Interviewer: The target is a bacterial DUF1579 domain-containing protein. Its site combines hydrophobic and aromatic side chains on strands, a few arginines, and loops rich in aspartate. How does a helical minibinder suit such mixed chemistry?

The target sequence is: MTAPALSERLFAAGPHPDLGEHAATYGRLIGSWRGEYRDPHPAGDEVGPLEVHFGWALEGRAVQDVWLVPDAAAATRRRIMYGTTLRVFDATAKLWRVDWFNARRGAHVHLVGRRIGDDIVQTGYWDDRPQRWCFREVGADAFTWEAHGLDDDGVGWRLQTRFRLIRVR

The starting binder is: SVERKARRLALVVTRFARKTLPESARRAFVEEFYPEFIEVLRTGDFDDFRRKAERLLRRAAKAMTPEDAARAKDFLRNILMLLYA

Structure prediction before any mutation:
């Protein structure tokens, strides 16, 4: 393990004390996970593998992740994903600022997130489209992840994709 | 941009009012809720808007079916989160 300047400045061993109780919002996700995505499709759902890794970053004031659909020979129509999310707590709003970048597509999504029981609910935009991305039933060894778009009535959320993740270790 | 964000959220608010609110609630919405929503886009005082909007919603819900009141509550939660984003 070398110590290049970026990785030494980026990685942190744990949460910063200033987060207090808010460390628990994403702190249960720290570590490595693998599982599968399931995308609805007219010809039948597209299912394939994925992995995600979460870590404390920036003096433990942030959580960063990497999401990857491995390049192994997957289904004919595999999801194109290799990206990172940076999650920073906004103490004034008492919400997490969440920014996802999919490097393989050059895509960006901005959300704000908060904990609700065993869930984490993140609401924001993909371009001009309202999006809700949720971690569901977050436990020590598993969680479900869902992405939704907002219906035209401003009330309902339509499921667009679901991931199921199991902790590696 | 701020102008683009304002336009897309105003569209969502307007569609909700048309599709979900009974006529009597639409008039209160036009007179009380919508001006506060437009104001918060300018000022950024989200806590003040949240408090006022929740109070208006509780009052309006008394004239709604339980189903419509629940939908209005979900709408407000959506808008508040989208304003913060």
């Amino acid at each position: 393990m070398t110590a290049p300047a970026l990785s030494e400045r980026l990685f942190a061993a744990g949460p910063h004390p200033d987060l207090g109780e808010h460390a628990a919002t994403y702190g249960r996700l720290i570590g490595s996970w693998r599982g599968e995505y399931r995308d609805p499709h007219p010809a039948g759902d597209e299912v394939g593998p994925l992995e995600v890794h979460f870590g404390w970053a920036l003096e433990g004031r942030a959580v960063q992740d990497v999401w990857l659909v491995p390049d192994a020979a997957a289904a004919t129509r595999r999801r194109i994903m290799y990206g990172t999310t940076l999650r920073v707590f906004d103490a004034t709003a008492k919400l997490w600022r969440v920014d996802w970048f999919n490097a393989r597509r050059g895509a960006h999504v901005h959300l704000v997130g908060r904990r609700i029981g065993d869930d984490i609910v993140q609401t924001g935009y993909w371009d001009d489209r309202p999006q809700r991305w949720c971690f569901r039933e977050v436990g020590a060894d598993a969680f479900t992840w869902e992405a939704h778009g907002l219906d035209d009535d401003g009330v309902g959320w339509r499921l667009q994709t679901r991931f199921r993740l199991i902790r590696v270790r | 941009s701020v102008e683009r964000k304002a336009r897309r959220l105003a569209l969502v608010v307007t569609r909700f009012a048309r599709k979900t609110l009974p006529e009597s609630a639409r008039r209160a919405f036009v007179e009380e809720f919508y001006p506060e929503f437009i104001e918060v886009l300018r000022t950024g005082d989200f806590d003040d808007f949240r408090r006022k909007a929740e109070r208006l919603l509780r009052r309006a819900a008394k004239a709604m079916t339980p189903e419509d009141a629940a939908r209005a509550k979900d709408f407000l939660r959506n808008i508040l989160m989208l304003l913060y984003a």

Designer: Its helix 4 lies against the strands and a neighboring loop, while helix 1 brings basic residues to the aspartates. All structures and binding outcomes here are computer predictions, not measurements. Each round changes the parent, meaning the best design so far.

Interviewer: Is L82F predicted to make this a weaker binder?

Designer: Yes, much weaker. Binder L82, on helix 4, rests against target T123, G124, Y125 and P130. Phenylalanine also reaches target Q131 and W157, but binder R8, F16 and Y84 lose contacts, suggesting that the ring displaces the rest of the interface.

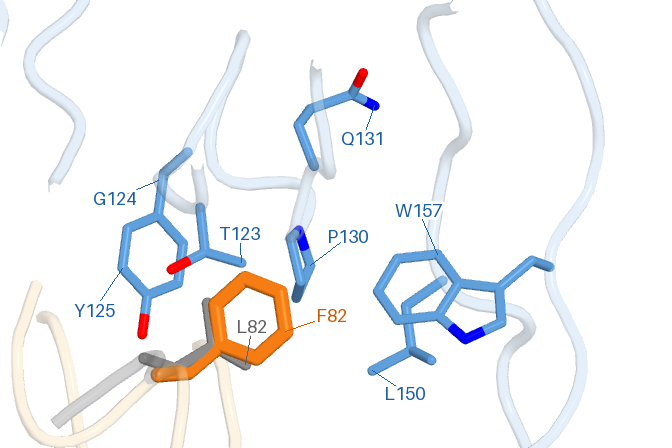
L82F near target Y125, P130 and W157, with the old side chain gray, the new one orange and target residues blue. Dashes in these pictures mark polar contacts in a single prediction; the description keeps to bonds found in a majority of the models.

Interviewer: Do F16H, M81Y and L82I enhance predicted binding?

Designer: No, it is greatly diminished, with no reliable bound arrangement. In the parent, F16 on helix 1 touches target V155, and M81 on helix 4 meets target R114 and T123. Added polarity, bulk or branching could each disturb the fit.

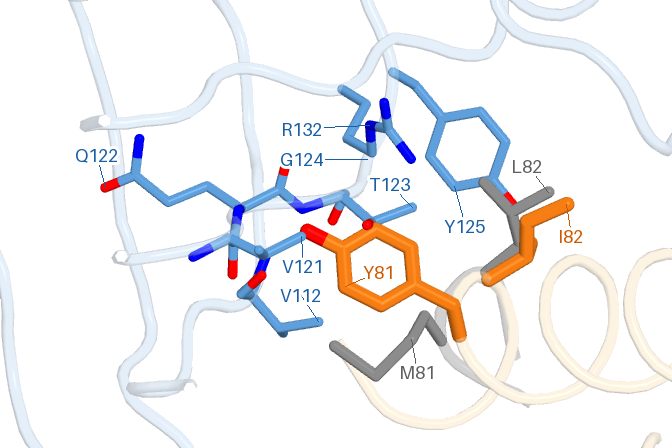
M81Y and L82I overlaid on the parent's pose, near target T123 and Y125.

Interviewer: What do R8D, L82F and A85P do to the modelled interaction?

Designer: They loosen it severely, leaving placement uncertain. R8D puts an acid on helix 1 beside target D128, and proline constrains the binder's terminal residue, whose backbone hydrogen-bonds to target H110. L82F is already costly alone.

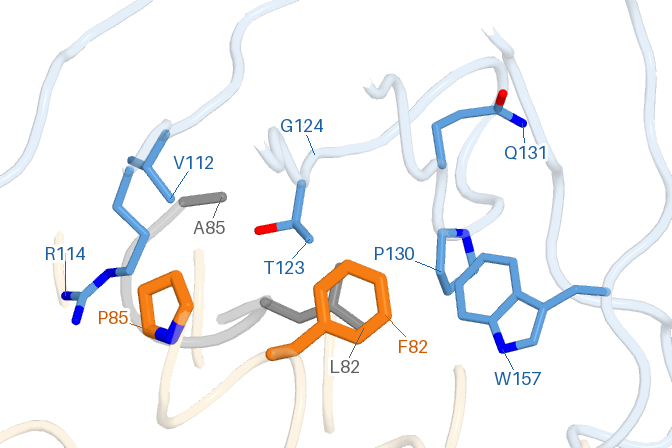
L82F and A85P near target V112, T123 and P130.

Interviewer: Does N78V compromise predicted binding?

Designer: Yes, badly, and no dependable pose emerges. Binder N78, on helix 4, hydrogen-bonds to target W157 and the backbone of target G154 and V155. Valine's side chain cannot make those bonds, which probably explains the loss.

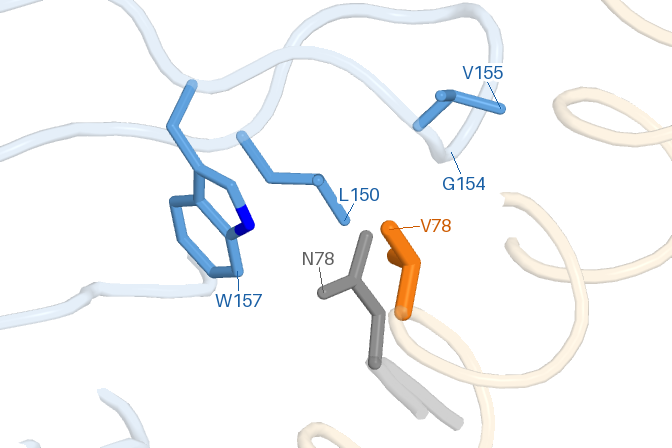
N78V overlaid on the parent's pose, near target G154, V155 and W157.

Interviewer: What affinity change is expected from R8E, R15Y and A85E?

Designer: A large decrease, without a credible pose. Helix 1 gives up R15's salt bridge to target D152 and gains an acid near target D128, while a charge replaces the alanine against target V112 and Y125. Any of these might contribute.

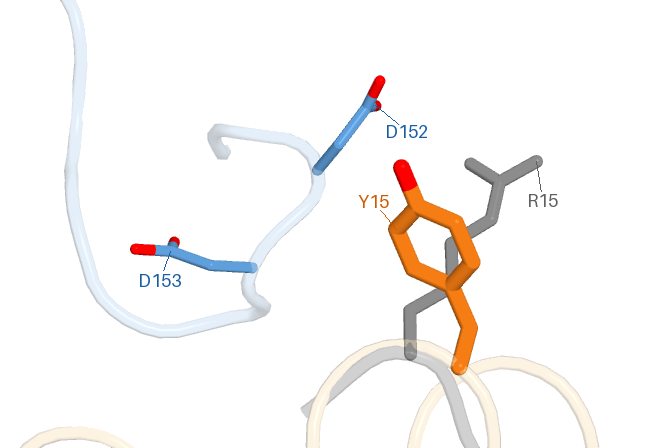
R15Y overlaid on the parent's pose, near target D152 and D153.

Interviewer: Would R8D, M81F and A85P weaken predicted binding?

Designer: Yes, greatly, and the binder shifts. Its F81 leaves target R114 for V121 and R132, P85 moves toward target L95, and D8 retains only target Y125. Binder F16 and R71 lose hold of the target loop containing V155, apparently outweighing the new contacts.

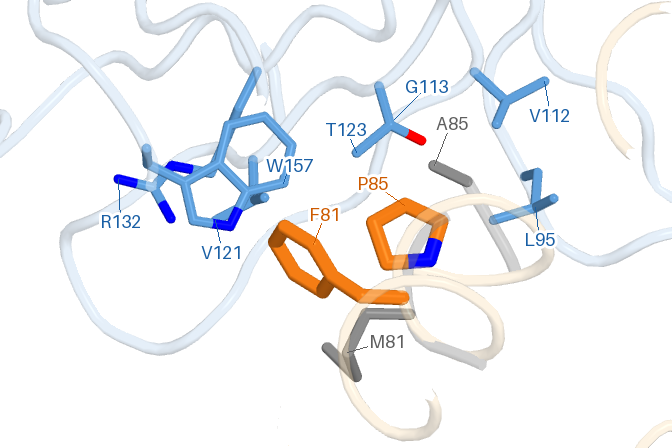
A85P and M81F near target L95, V112 and V121, with the old binder overlaid on the new pose.

Interviewer: Is modelled binding enhanced by R71N, N78W and L82A?

Designer: No, it falls sharply, and the pose is unresolved. Helix 4 gives up R71's salt bridge to target D153, N78's hydrogen-bonding amide and most of L82's bulk, so the blame cannot be separated.

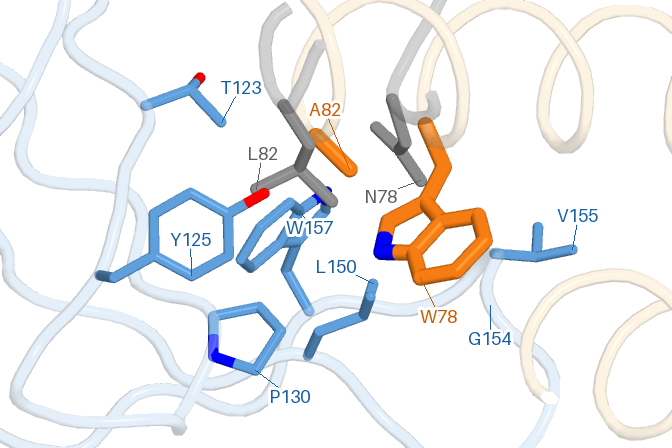
N78W and L82A overlaid on the parent's pose, near target Y125 and W157.

Interviewer: Say what K19N, R71W and A85S do to the predicted interaction.

Designer: They loosen it greatly, with no trustworthy placement. Binder K19 and R71 both meet target D153, so removing both positive charges may hurt, as might tryptophan's bulk or the more polar terminus.

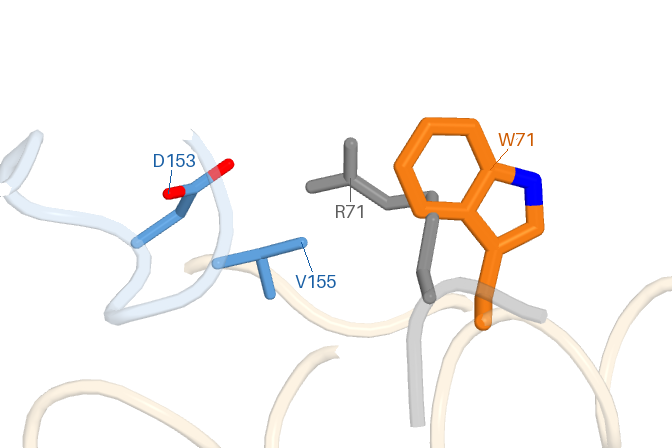
R71W overlaid on the parent's pose, near target D153 and V155.

Interviewer: Does K19F compromise computed binding?

Designer: Yes, it does. On helix 1, lysine touches target D153, and phenylalanine touches D152 as well. Binder D74 also gains contact with target V155. An aromatic ring may suit these acids poorly, but the contacts alone don't explain the decline.

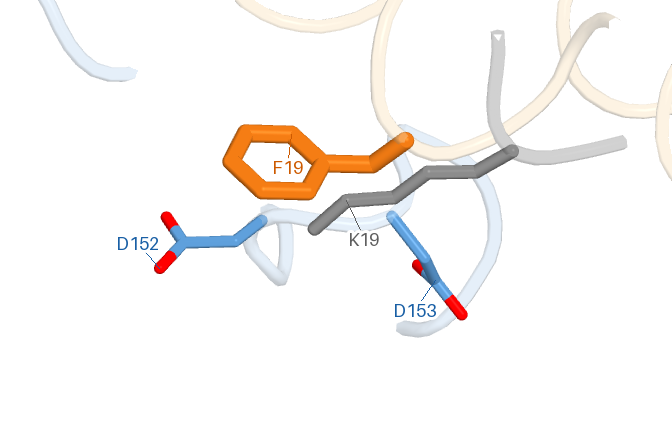
K19F beside target D152 and D153.

Interviewer: What is the expected affinity change for R71K?

Designer: An increase, so this becomes the parent. Lysine keeps the positive charge and the contact with target V155 but loses the salt bridge to target D153. That bridge seems dispensable, though the contacts don't reveal why lysine does better.

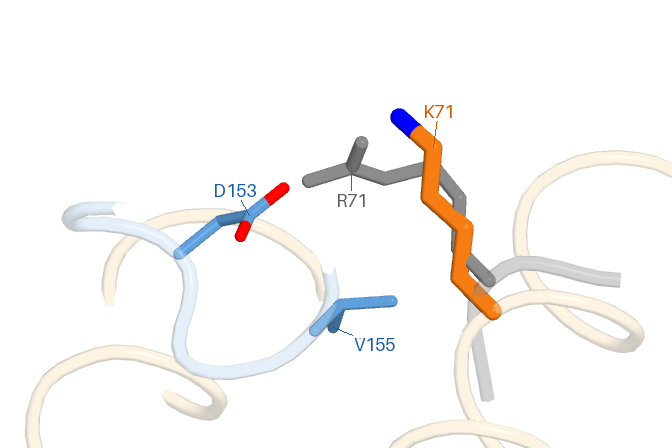
R71K beside target D153 and V155.

Interviewer: Do R8F, K19I and D74E make a weaker binder in the predictions?

Designer: Not weaker, just about equivalent, so the parent stays. Binder F8 keeps target D128 but loses Y125, I19 adds target D152, and E74 on helix 4 meets target V155 more fully. Binder Y84 loses target A93. Gains and losses may cancel.

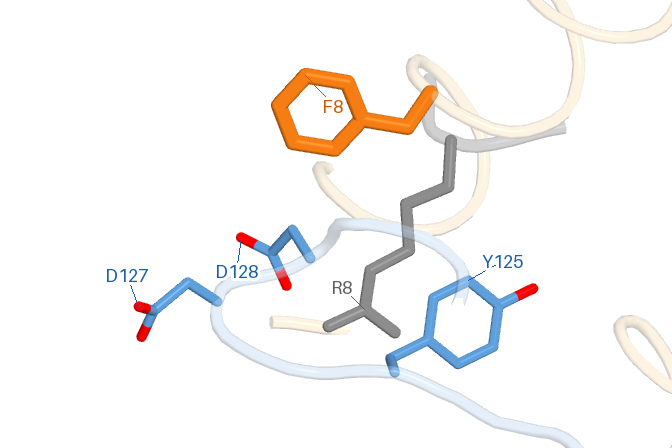
R8F near target Y125, D127 and D128.

Interviewer: Do R8N, N78E and A85M enhance predicted binding?

Designer: No, it drops steeply, with no convincing pose. Glutamate cannot donate hydrogen bonds to the target backbone as asparagine can, a plausible cause. Shortening binder residue 8 or enlarging residue 85 may also matter.

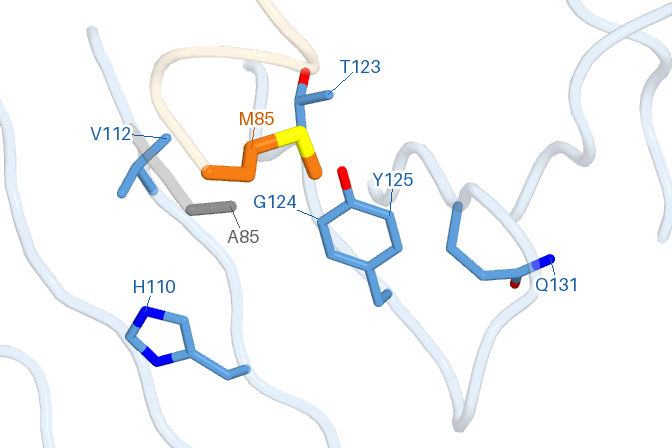
A85M overlaid on the parent's pose, near target H110, V112 and Y125.

Interviewer: What do R15L, D47A and Y84D do to the modelled interaction?

Designer: They tighten it, and all are carried forward. On helix 4, Y84 touches target A93, L95 and V112, whereas D84 keeps L95 and forms a salt bridge with target R114. Binder R77 no longer sits near that like charge, and M81 gains a backbone hydrogen bond to target T123, though L82 loses some packing. Binder L15 keeps target D152 but loses D153, and position 47 on helix 3 has no steady contact. Better charge pairing is a likely reason, but no change is isolated.

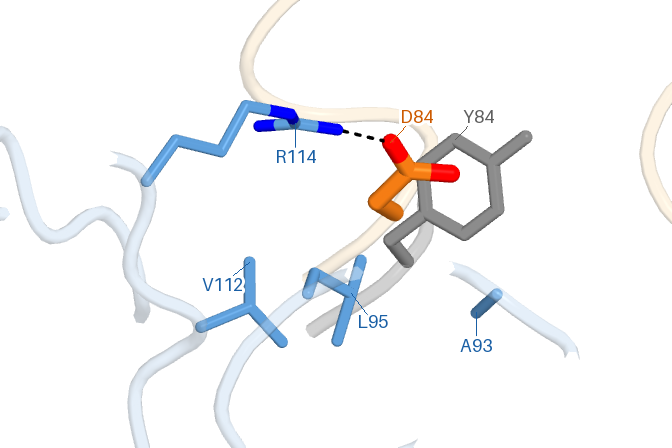
Y84D near target L95, V112 and R114.

Interviewer: Does N78L compromise predicted binding?

Designer: Yes, severely, and the pose becomes unreliable. Leucine is close to asparagine in size but cannot hydrogen-bond to target G154, V155 or W157. Together with valine's result, this suggests the position needs its amide.

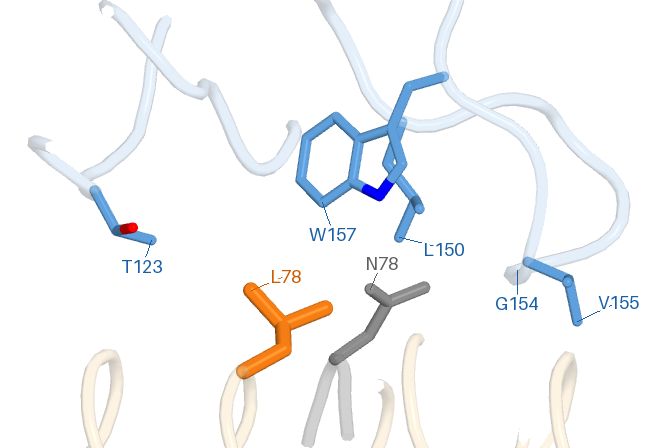
N78L near target G154, V155 and W157.

Interviewer: What affinity change is expected from R8W, F75L and D84Q?

Designer: A large decrease. Binder W8 trades a salt bridge with target D128 for a hydrogen bond and leaves target Y125. Q84 loses the bridge to target R114, though its backbone bonds to target R97. L75 on helix 4 sits closer against target V155. The lost charge pairs are plausible causes.

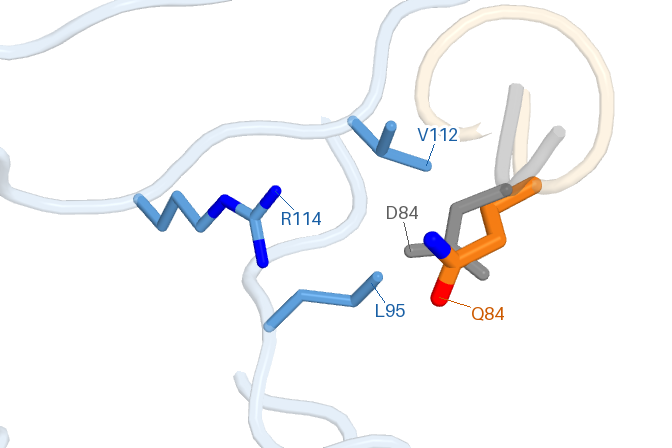
D84Q near target L95, V112 and R114.

Interviewer: Are R4H, L41Y and D74G predicted to weaken binding?

Designer: Not weaker but stronger, and this is the new parent. On helix 1, R4 has no steady contact by now, whereas H4 hydrogen-bonds to target D128. Position 41 on helix 2 has no lasting contact, and 74 still only grazes target V155. Binder M81 gains target V121, and L82 regains target G124. The hydrogen bond may help, but the credit belongs to the set.

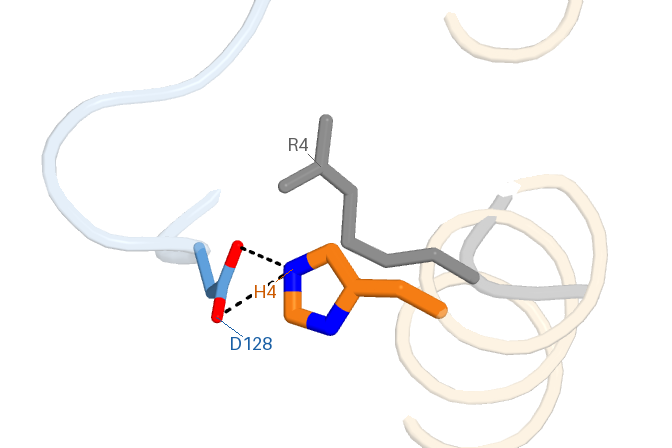
R4H beside target D128.

Interviewer: Does V12I enhance computed binding?

Designer: No, it is essentially unaltered, so valine stays. On helix 1, isoleucine keeps target L150 and adds P130, while binder L82 regains target T123. There seems to be room for the extra carbon, without much reward.

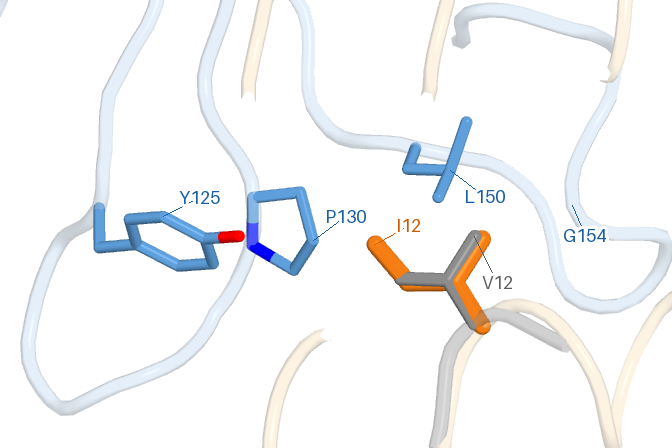
V12I near target P130 and L150.

Interviewer: Say what R27E, F49L and A61G do to the predicted interaction.

Designer: They loosen it greatly. These positions on helices 2 and 3 have no steady target contact before or after, yet binder R8 loses its salt bridge to target D128. An effect on the binder's fold is possible, but the contacts leave so large a drop unexplained.

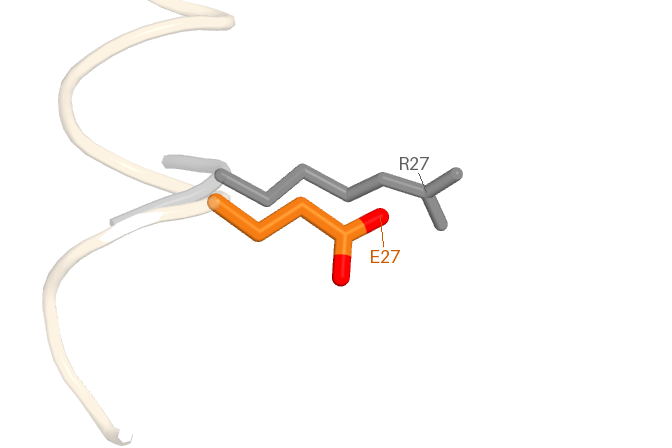
R27E, with no target residue close enough to be drawn.

Interviewer: Which design comes out best overall?

Designer: The one carrying R4H, R15L, L41Y, D47A, R71K, D74G and Y84D. It has a confidently modelled interface and is predicted to bind far better than the start.

Its sequence is: SVEHKARRLALVVTLFARKTLPESARRAFVEEFYPEFIEVYRTGDFADFRRKAERLLRRAAKAMTPEDAAKAKGFLRNILMLLDA

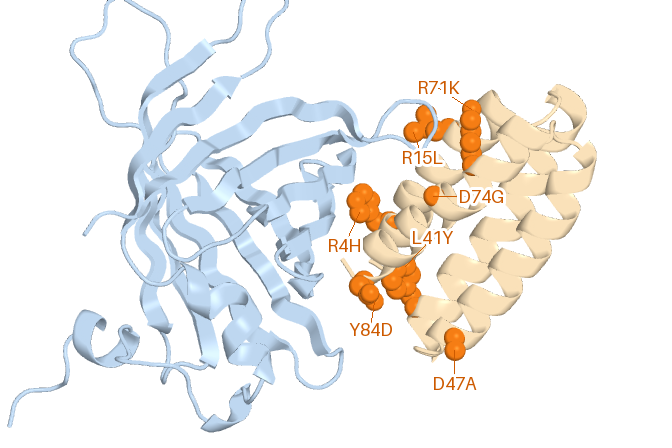
The final complex, with the target pale blue, the binder pale orange and side chains that differ from the start as orange spheres.

Interviewer: So what does this target want from a binder?

Designer: Most clearly, the predictions favor asparagine at binder position 78, hydrogen-bonding to target G154, V155 and W157, and leucine at 82 against target G124, Y125 and P130. Lysine is preferred to arginine at 71 and to phenylalanine at 19, beside the acidic loop. Valine or isoleucine at 12 suits target L150.

With less certainty, because these positions change only in groups, they favor aspartate at 84 opposite target R114, and histidine at 4 and arginine at 8 facing target D128. The same caution applies to phenylalanine at 16 on target V155, methionine at 81 on target V121 and T123, and alanine at 85 on target Y125.

The predictions argue against hydrophobic replacements at 78, phenylalanine at 82 and, more tentatively, acids at 8. They also warn against assuming that extra contacts help, or that residues away from the interface are free to change.